User: The target is the Peptidase S24/S26A/S26B/S26C domain-containing protein from Epsilonproteobacteria.

Target sequence: MDFEKIIEKIKDIISNEIGDRKVLNKDVANALNLTPENLSILKKRNKIPFKEIAFFCAKRKISINWLLFDQTIDSIADETEKFSQIRYFKDINASAGGGAINFDENYEILYIDKKIIDKNLDAINVIGDSMEPTLKDGNIIFIDRNDKNIINGGIFVISTNAGVFVKRLNLKSNGEIEIISDNSIYPKERVKPEEINVIGKVVGKLEI

Starting antibody Fv, numbered sequentially along each chain: VH: QITLKESGPTLVKPTQTLTLTCTVSGFSVTVYNIHWIRQPPGKALEWLGVIRANGKTSYNAAFMSRLTITKDNSKNQVVLTMNNMDPVDTATYYCARSEHMSSYFDYWGQGTLVTVSS VL: DIQMTQSPSSLSASVGDRVTITCKASQDIGFLLAWYQQKPGKAPKLLIYDAKIRDTGVPDRFSGSGYGTDFTFTISSLQPEDIATYFCQQYKSKPLTFGQGTKLEIK

The predicted pose of the binder on its target:
């Protein structure tokens, strides 16, 4: 696989967005969420940034198979019904160990083929190790906000006064909620229902 | 038993400052966002602003020069202050909550009618 | 600002009728739309969020659909207690904006 060839395709795609000026390598770096320096290094080493390319394609409803492998598919669909939509909050991180809540509502829409994901989900980053081995630092987790009922042993994204966390939950018979880290070095916690906002159930992860 | 209740004066004279307090119960203002929304008689709802669980605010640009939203986490209270009231500001004022990632309002206060007249 | 335009502004229907209300956004808001019911002298009540998801405890005769700019709210079989004003709200961007409302009356 030749990253220089992939870059030329990315330039062609971006030129339709930028309009009347030449597409520069810094424009490609920005589109891939890379620094120009990192792009230059990856280019020189022929090391393909698959995660960044996958997000580039998902934001634009472009087939990753066409971009990477020149595979001919049916025309890129402009029909919303063929894609599920994921709000990716790249600035919101689910902490394994307490962090300031980032309530910035800025997000990007990722368009994912319904054959892969057939729900409209939210996505956030995992930071820390408290859910190891189940979830690792740098994973992206997918959240179904329509599924907030605590089923014991389910993994949920929650908000407390200490921040946003990804944890396993148990609902206790006295109505308290037990917050469990899968990494056993982290202690269990208990909270009252009014001290917690269950954002939604974790239904998947992306690990690259 | 999630509740929000607006309290404050029901009559304000032109040019005076309106102060309304939203007192919440059954949840914490440290984990939910609180919005202020008003409804002039017979008209559509107007969003005024939000104070987020982390204390960050955003205001509707139409009101931001005379609008301040603050909160007291220990009292579970959110305060709206609106300067230089005018008769066109006569409305029912609501506080409402949203989660931090989506700004739809699952619980509203009962509202308080504020009349601005001489 | 994103403007929300509802149609119709009022309607009258009989118990058991299917009622349809539309909401149009001036810009693409994706699925970030809520529907509310407001009875006279009362605060709004959330019915539908994310264009199609019913809030807890909302009867299944209430439904929503749409994406982008065109949204539909439906009451499949109108009940006497459904007399109210219904309105949409977008939460794609600030300022959050509301439709002007649709007043629903029963004959």
């Amino acid at each position: 696989m030749d990253f220089e060839k992939i870059i030329e395709k990315i330039k062609d795609i971006i030129s339709n967005e930028i309009g009347d000026r030449k597409v520069l390598n810094k424009d490609v770096a920005n589109a891939l969420n890379l620094t120009p320096e990192n792009l230059s290094i990856l280019k020189k080493r022929n090391k393909i940034p698959f995660k960044e390319i996958a997000f580039f394609c998902a934001k634009r409803k472009i087939s990753i198979n066409w971009l990477l492998f020149d595979q001919t598919i049916d025309s890129i669909a402009d029909e919303t019904e063929k894609f599920s939509q994921i709000r990716y909050f790249k600035d919101i991180n689910a902490s394994a160990g307490g962090g300031a809540i980032n309530f910035d509502e800025n997000y990007e829409i990722l368009y994912i083929d319904k054959k892969i994901i057939d729900k409209n989900l939210d996505a956030i980053n995992v930071i820390g190790d408290s859910m190891e081995p189940t979830l690792k630092d740098g994973n992206i987790i997918f959240i179904d906000r329509n599924d907030k009922n605590i089923i014991n042993g389910g993994i949920f994204v929650i908000s407390t006064n200490a921040g946003v966390f990804v944890k396993r939950l148990n609902l206790k018979s006295n109505g308290e909620i037990e917050i469990i880290s899968d990494n056993s070095i982290y202690p269990k916690e208990r909270v009252k229902p009014e001290e917690i906002n269950v954002i939604g159930k974790v239904v998947g992860k992306l690990e690259i | 038993q999630i509740t929000l209740k607006e309290s404050g004066p029901t009559l304000v004279k032109p040019t005076q400052t309106l102060t309304l307090t939203c007192t919440v119960s059954g949840f914490s203002v440290t984990v939910y966002n609180i919005h202020w929304i008003r409804q002039p008689p017979g008209k559509a709802l107007e969003w005024l602003g939000v104070i987020r669980a982390n204390g960050k605010t955003s205001y509707n640009a139409a009101f931001m020069s005379r609008l301040t939203i603050t909160k007291d986490n220990s009292k579970n209270q959110v305060v709206l202050t609106m300067n230089n009231m005018d008769p066109v500001d006569t409305a029912t004022y609501y506080c409402a909550r949203s989660e931090h990632m989506s700004s739809y309002f699952d619980y509203w206060g009962q509202g308080t009618l504020v009349t601005v007249s001489s | 600002d994103i403007q929300m335009t509802q149609s119709p502004s009022s309607l009258s229907a009989s118990v058991g009728d299917r009622v349809t209300i539309t909401c149009k956004a001036s810009q693409d808001i994706g699925f970030l739309l809520a529907w509310y019911q407001q009875k006279p002298g009362k605060a709004p009540k959330l019915l539908i969020y994310d264009a199609k998801i019913r809030d807890t405890g909302v009867p299944d005769r209430f439904s929503g659909s749409g994406y982008g700019t065109d949204f539909t709210f439906t009451i499949s079989s109108l009940q006497p207690e459904d007399i109210a004003t219904y309105f949409c709200q977008q939460y794609k961007s600030k300022p959050l904006t509301f439709g002007q409302g649709t007043k629903l009356e029963i004959k």

Advisor: Every gain, loss or tie described here, like every structure, is computed rather than measured.

User: The first round pairs light Gly30Ser with light Phe31Ile. Gly30 has no stable contact, while Phe31 rests against the target's Gln85 and Arg87. What happens?

Advisor: The variant ranks higher and becomes the incumbent, the design that further mutations build on. Light Ser30 hydrogen-bonds to target Gln85, and light Ile31 lies against target Asn120. Elsewhere, light Lys92 gains a backbone hydrogen bond to target Tyr107, while heavy Glu99 loses its salt bridge to target Arg145. The added hydroxyl may help, but neither mutation can be credited alone.

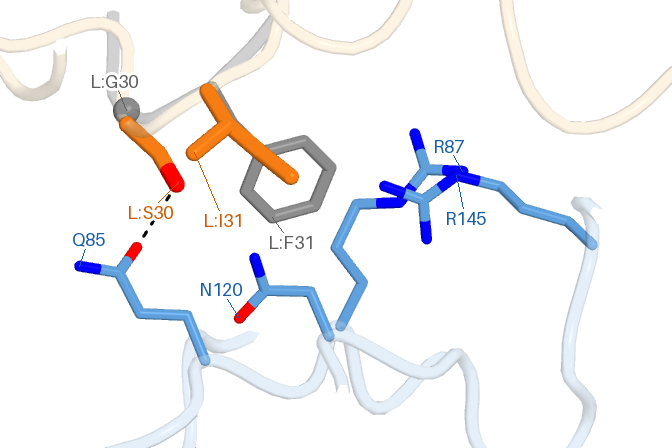
Light Gly30Ser and Phe31Ile, with old side chains in gray, new ones in orange, and target Gln85, Arg87, Asn120 and Arg145 in blue. Each close-up shows one of several predicted models, with close polar atoms joined by dashes; the discussion ignores those that don't recur across predictions.

User: What about light Ser30Asn, replacing the CDR-L1 serine that bonds to target Gln85?

Advisor: It ranks lower, so serine stays. Asparagine also bonds to Gln85, and heavy Glu99 regains its salt bridge, so the contacts do not explain the drop.

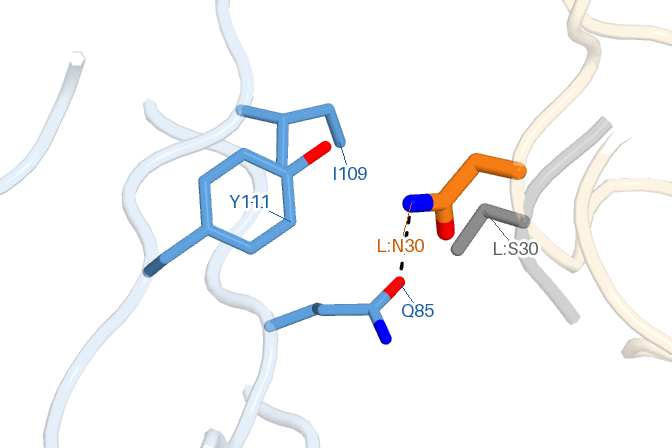
Light Ser30Asn beside target Gln85, Ile109 and Tyr111.

User: Heavy Phe27, in CDR-H1, only grazes target Glu194. How does Phe27Tyr fare?

Advisor: It outperforms the incumbent in silico and is kept. Tyrosine makes just as little contact with Glu194, but heavy Val31 gains a backbone hydrogen bond to target Asn197, and light Lys92 meets target Ile109. The benefit may be indirect, through a shift in how the loop sits.

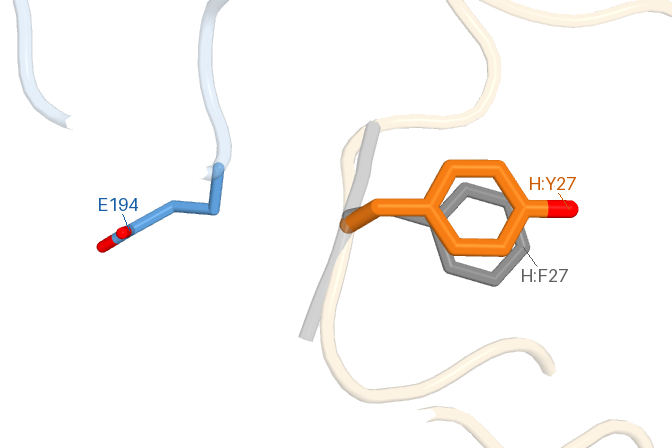
Heavy Phe27Tyr near target Glu194.

User: In CDR-H3, heavy Met101 nestles against the target's Phe89, Phe103, Asp122 and Ile199, with a backbone hydrogen bond to Arg87. What does Met101Ile do?

Advisor: The design ranks lower, and methionine remains. Isoleucine keeps all those contacts and also touches target Arg145. Possibly a flexible, unbranched chain fits this largely hydrophobic patch better than a branched one.

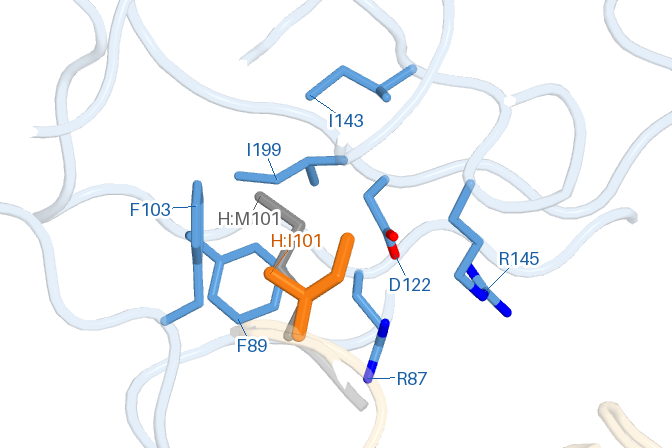
Heavy Met101Ile among target Arg87, Phe89, Phe103, Asp122, Arg145 and Ile199.

User: Suppose heavy Met101Glu, at that same patch, comes with light Ser30His, at the contact with target Gln85?

Advisor: That pair ranks far lower and is dropped. No reliable bound arrangement is predicted, so there are no new contacts to read. A carboxylate among hydrophobic residues and near target Asp122 is plausibly costly, though the histidine may contribute.

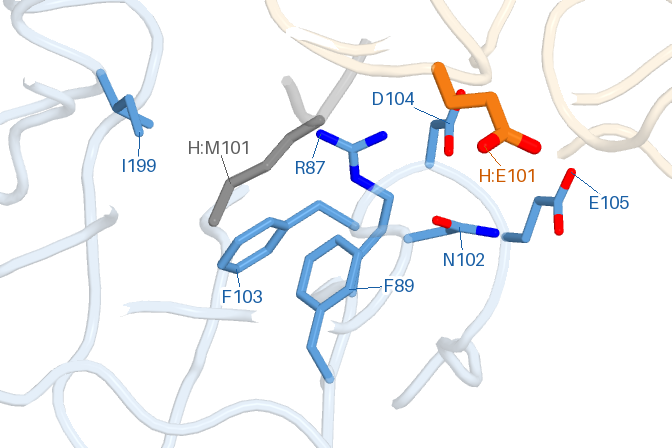
Heavy Met101Glu overlaid on the incumbent's pose, with target Arg87, Phe89, Phe103 and Ile199.

User: The next round combines heavy Val50Ile and light Asp50Asn. The CDR-H2 valine brushes target Asp104, and the CDR-L2 aspartate forms a salt bridge with target Arg145. How does it compare?

Advisor: It underperforms in silico by a wide margin, leaving the incumbent in place. The antibody cannot be placed on the target with confidence. Asparagine has roughly aspartate's shape without its charge, which makes the salt bridge a suspect, but the heavy mutation cannot be excluded.

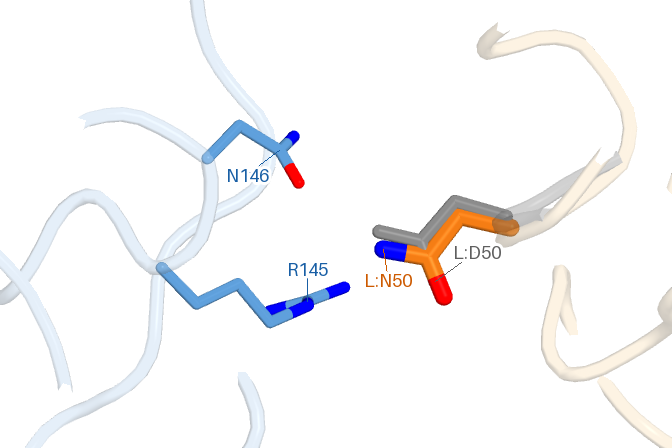
Light Asp50Asn superimposed on the incumbent's pose, beside target Arg145 and Asn146.

User: And light Asp50Tyr alone, replacing that same partner of target Arg145?

Advisor: It ranks far lower, again without a dependable pose, and aspartate stays. Here the loss belongs to a single position. Tyrosine removes the negative charge and adds bulk, and either could disrupt the pairing with arginine.

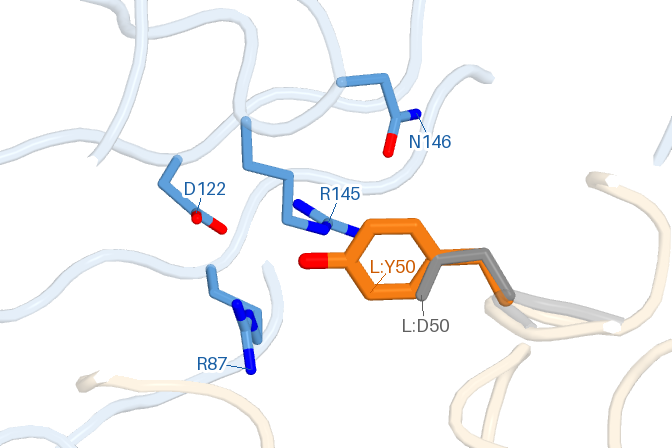
Light Asp50Tyr laid onto the incumbent's pose, with target Arg87, Asp122, Arg145 and Asn146.

User: What of heavy Arg52Glu with light Asp50Arg? Heavy Arg52, in CDR-H2, touches the target's Asn102 and forms salt bridges with its Asp104 and Glu105, while light Asp50 pairs with its Arg145.

Advisor: This variant also ranks far lower and is set aside, its placement uncertain. Both reversals would bring like charges together, so repulsion is a reasonable inference, though the share of each is unknown.

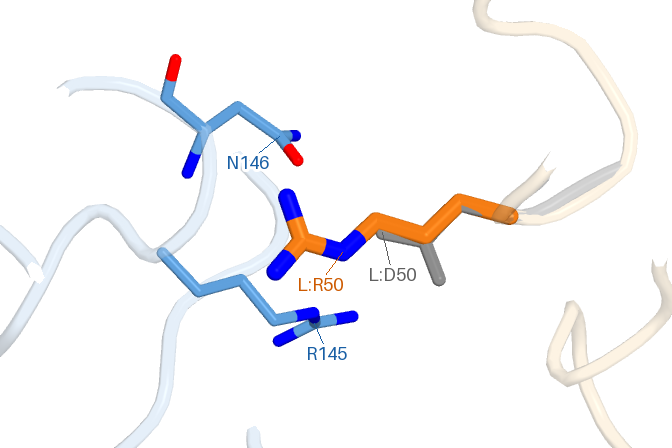
Light Asp50Arg placed in the incumbent's pose, near target Arg145 and Asn146.

User: Heavy Ser102, in CDR-H3, hydrogen-bonds to target Arg87. What follows from Ser102Met?

Advisor: It underperforms in silico, so serine is retained. Methionine leans on target Arg145 instead, and light Tyr49 gains a hydrogen bond to target Asn146. These apparently do not make up for losing the small polar partner of Arg87.

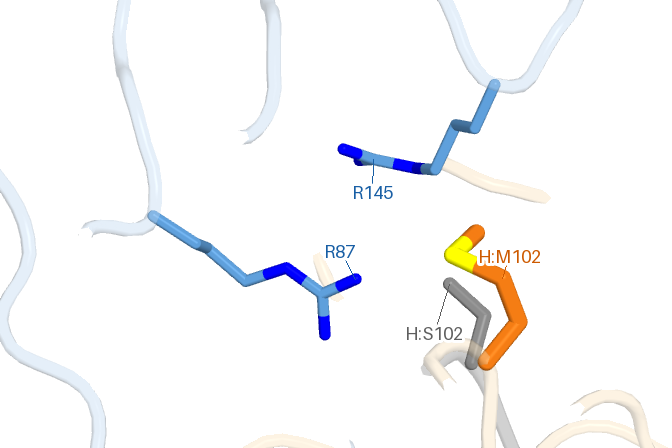
Heavy Ser102Met with target Arg87 and Arg145.

User: How about heavy Met101Glu with heavy Ser103Tyr? Met101 occupies the patch around target Phe89 and Phe103, while Ser103 hardly reaches target Asp104.

Advisor: The result ranks far lower, and neither mutation is kept. No trustworthy pose emerges. Both variants carrying heavy Glu101 fall steeply, consistent with a penalty for burying charge, but glutamate is never tested alone, and the bulky tyrosine could also interfere.

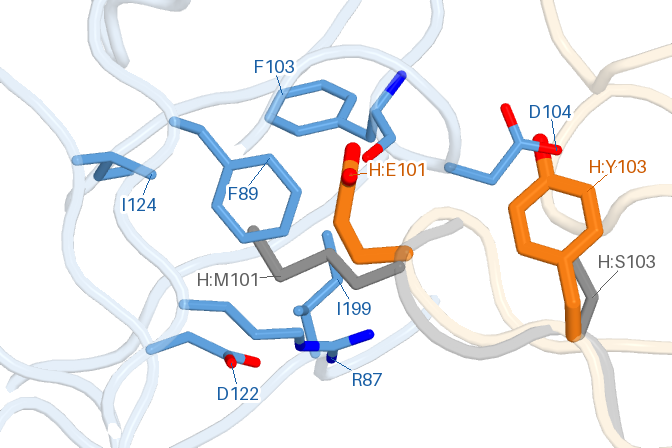
Heavy Met101Glu and Ser103Tyr overlaid on the incumbent's pose, with target Arg87, Phe89, Phe103, Asp104 and Asp122.

User: Consider heavy Val31Leu with light Leu32Asp. The CDR-H1 valine contacts the target's Thr160, Ile196 and Asn197, and the CDR-L1 leucine lies against its Arg87 and Tyr107. Where does this land?

Advisor: It ranks higher, and both mutations enter the incumbent. Heavy Leu31 touches target Thr160, Glu195 and Ile196, and keeps the backbone bond to Asn197. Light Asp32 forms a salt bridge with target Arg87 and a hydrogen bond to Tyr107. Other contacts shift too: light Lys94 gains a salt bridge to target Glu105, while heavy Arg52 loses its bridge to target Asp104. Longer hydrophobic reach and better charge pairing could each help, and this round does not separate them.

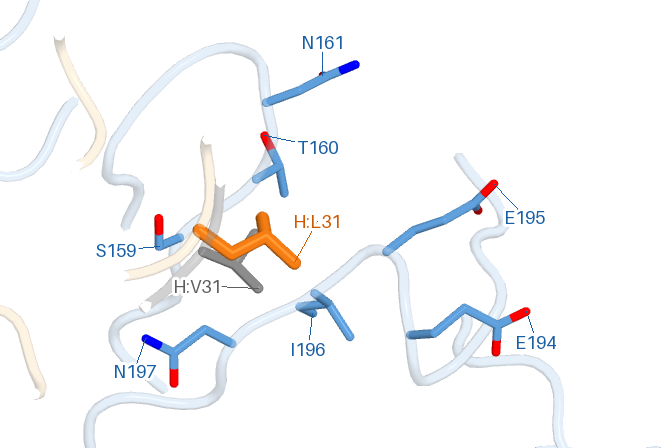
Heavy Val31Leu among target Thr160, Glu195, Ile196 and Asn197.

User: Now take heavy His100Ile with light Asp32Leu. The CDR-H3 histidine sits against the target's Phe103 and Ile199 and hydrogen-bonds to its Ser159, while the aspartate engages its Arg87 and Tyr107. What is the outcome?

Advisor: The variant roughly ties with the incumbent, which stays. Heavy Ile100 keeps only target Phe103, and light Leu32 touches Arg87 without a salt bridge. New contacts may compensate, as heavy Asn54 reaches target Phe103 and light Lys92 makes a backbone bond to target Tyr107. Neither replaced residue appears indispensable.

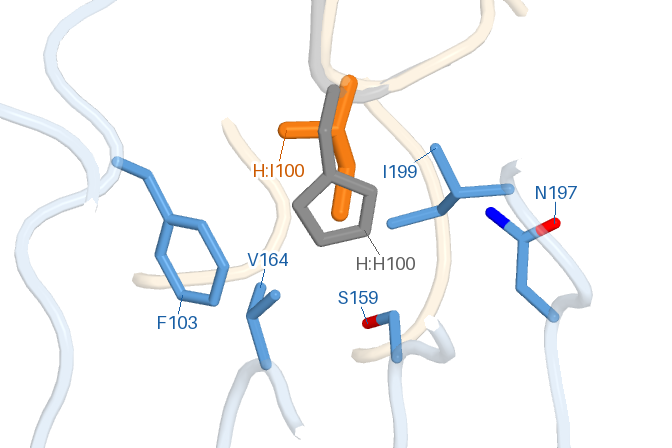
Heavy His100Ile with target Phe103, Ser159, Val164, Asn197 and Ile199.

User: What does heavy Leu31Gln do, where leucine meets the target's Thr160, Glu195 and Ile196?

Advisor: It underperforms heavily in silico, so leucine remains. Glutamine keeps the backbone bond to target Asn197 and adds a hydrogen bond to the backbone of Glu194, but leucine's packing is gone. Since valine also packs here, nonpolar contact seems to matter more than an extra hydrogen bond.

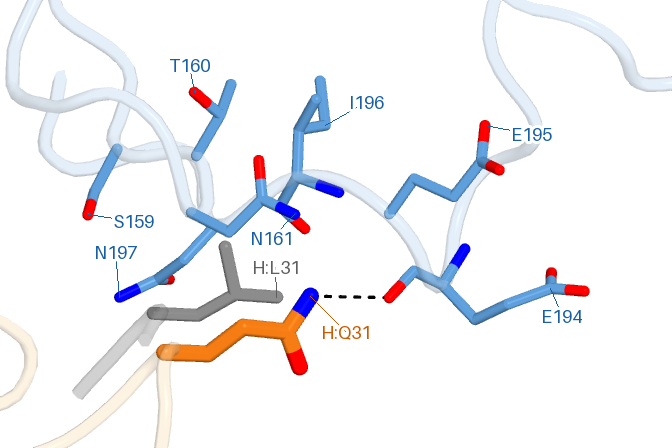
Heavy Leu31Gln beside target Thr160, Glu194, Glu195, Ile196 and Asn197.

User: And heavy His100Ala with light Lys94Met? The histidine contacts the target's Phe103, Ser159 and Ile199, and the CDR-L3 lysine forms a salt bridge with its Glu105.

Advisor: Together they rank lower and are not adopted. Each new residue only skims target Glu105, and heavy Leu31 and Glu99 lose their hydrogen bonds to target Asn197. Lost bulk, lost charge or both could be responsible.

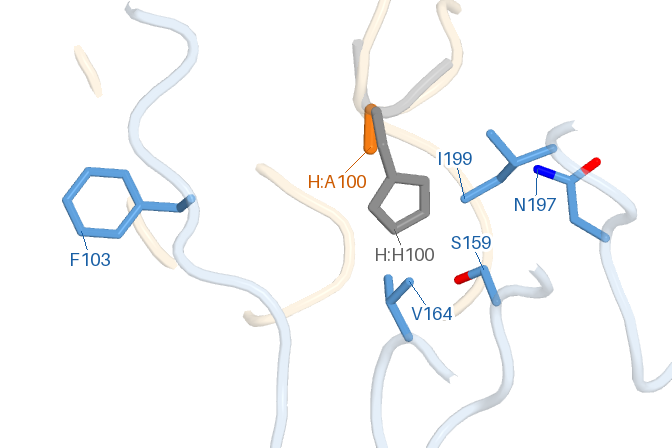
Heavy His100Ala near target Phe103, Ser159, Val164, Asn197 and Ile199.

User: Which design comes out best overall?

Advisor: The incumbent carrying heavy Phe27Tyr and Val31Leu with light Gly30Ser, Phe31Ile and Leu32Asp. It ranks far higher than the start, and its interface is predicted with moderate confidence.

Its sequence: VH: QITLKESGPTLVKPTQTLTLTCTVSGYSVTLYNIHWIRQPPGKALEWLGVIRANGKTSYNAAFMSRLTITKDNSKNQVVLTMNNMDPVDTATYYCARSEHMSSYFDYWGQGTLVTVSS VL: DIQMTQSPSSLSASVGDRVTITCKASQDISIDLAWYQQKPGKAPKLLIYDAKIRDTGVPDRFSGSGYGTDFTFTISSLQPEDIATYFCQQYKSKPLTFGQGTKLEIK

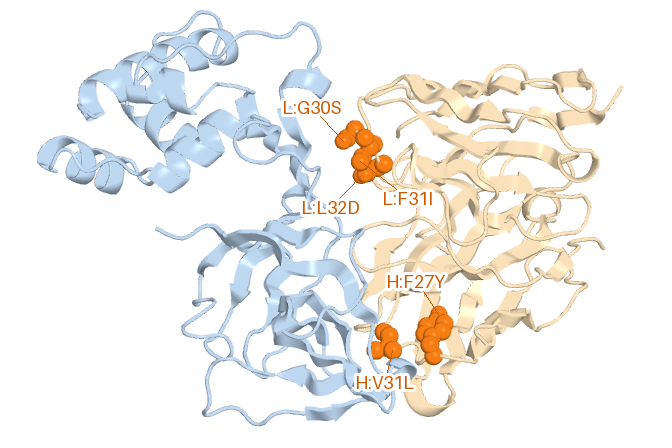
The whole final complex, with the target in pale blue, the antibody in pale orange, and side chains that differ from the start as orange spheres.

User: What does this target want from a binder?

Advisor: The predictions favor nonpolar side chains at two sites: leucine at heavy 31, against target Thr160 and Ile196, and methionine at heavy 101, against target Phe89 and Phe103. They also favor complementary charges, most clearly light Asp50 opposite target Arg145. Light Asp32 facing target Arg87, and heavy Arg52 and light Lys94 facing target Glu105, fit that pattern, though the evidence comes only from paired mutations.

Serine is preferred at light 30 and heavy 102, bonding to target Gln85 and Arg87 respectively, and tyrosine is preferred at heavy 27. Heavy 100 may need enough bulk to reach target Phe103.

The predictions argue against replacing light Asp50, putting a polar side chain at heavy 31, enlarging either serine, or introducing branching or, probably, negative charge at heavy 101.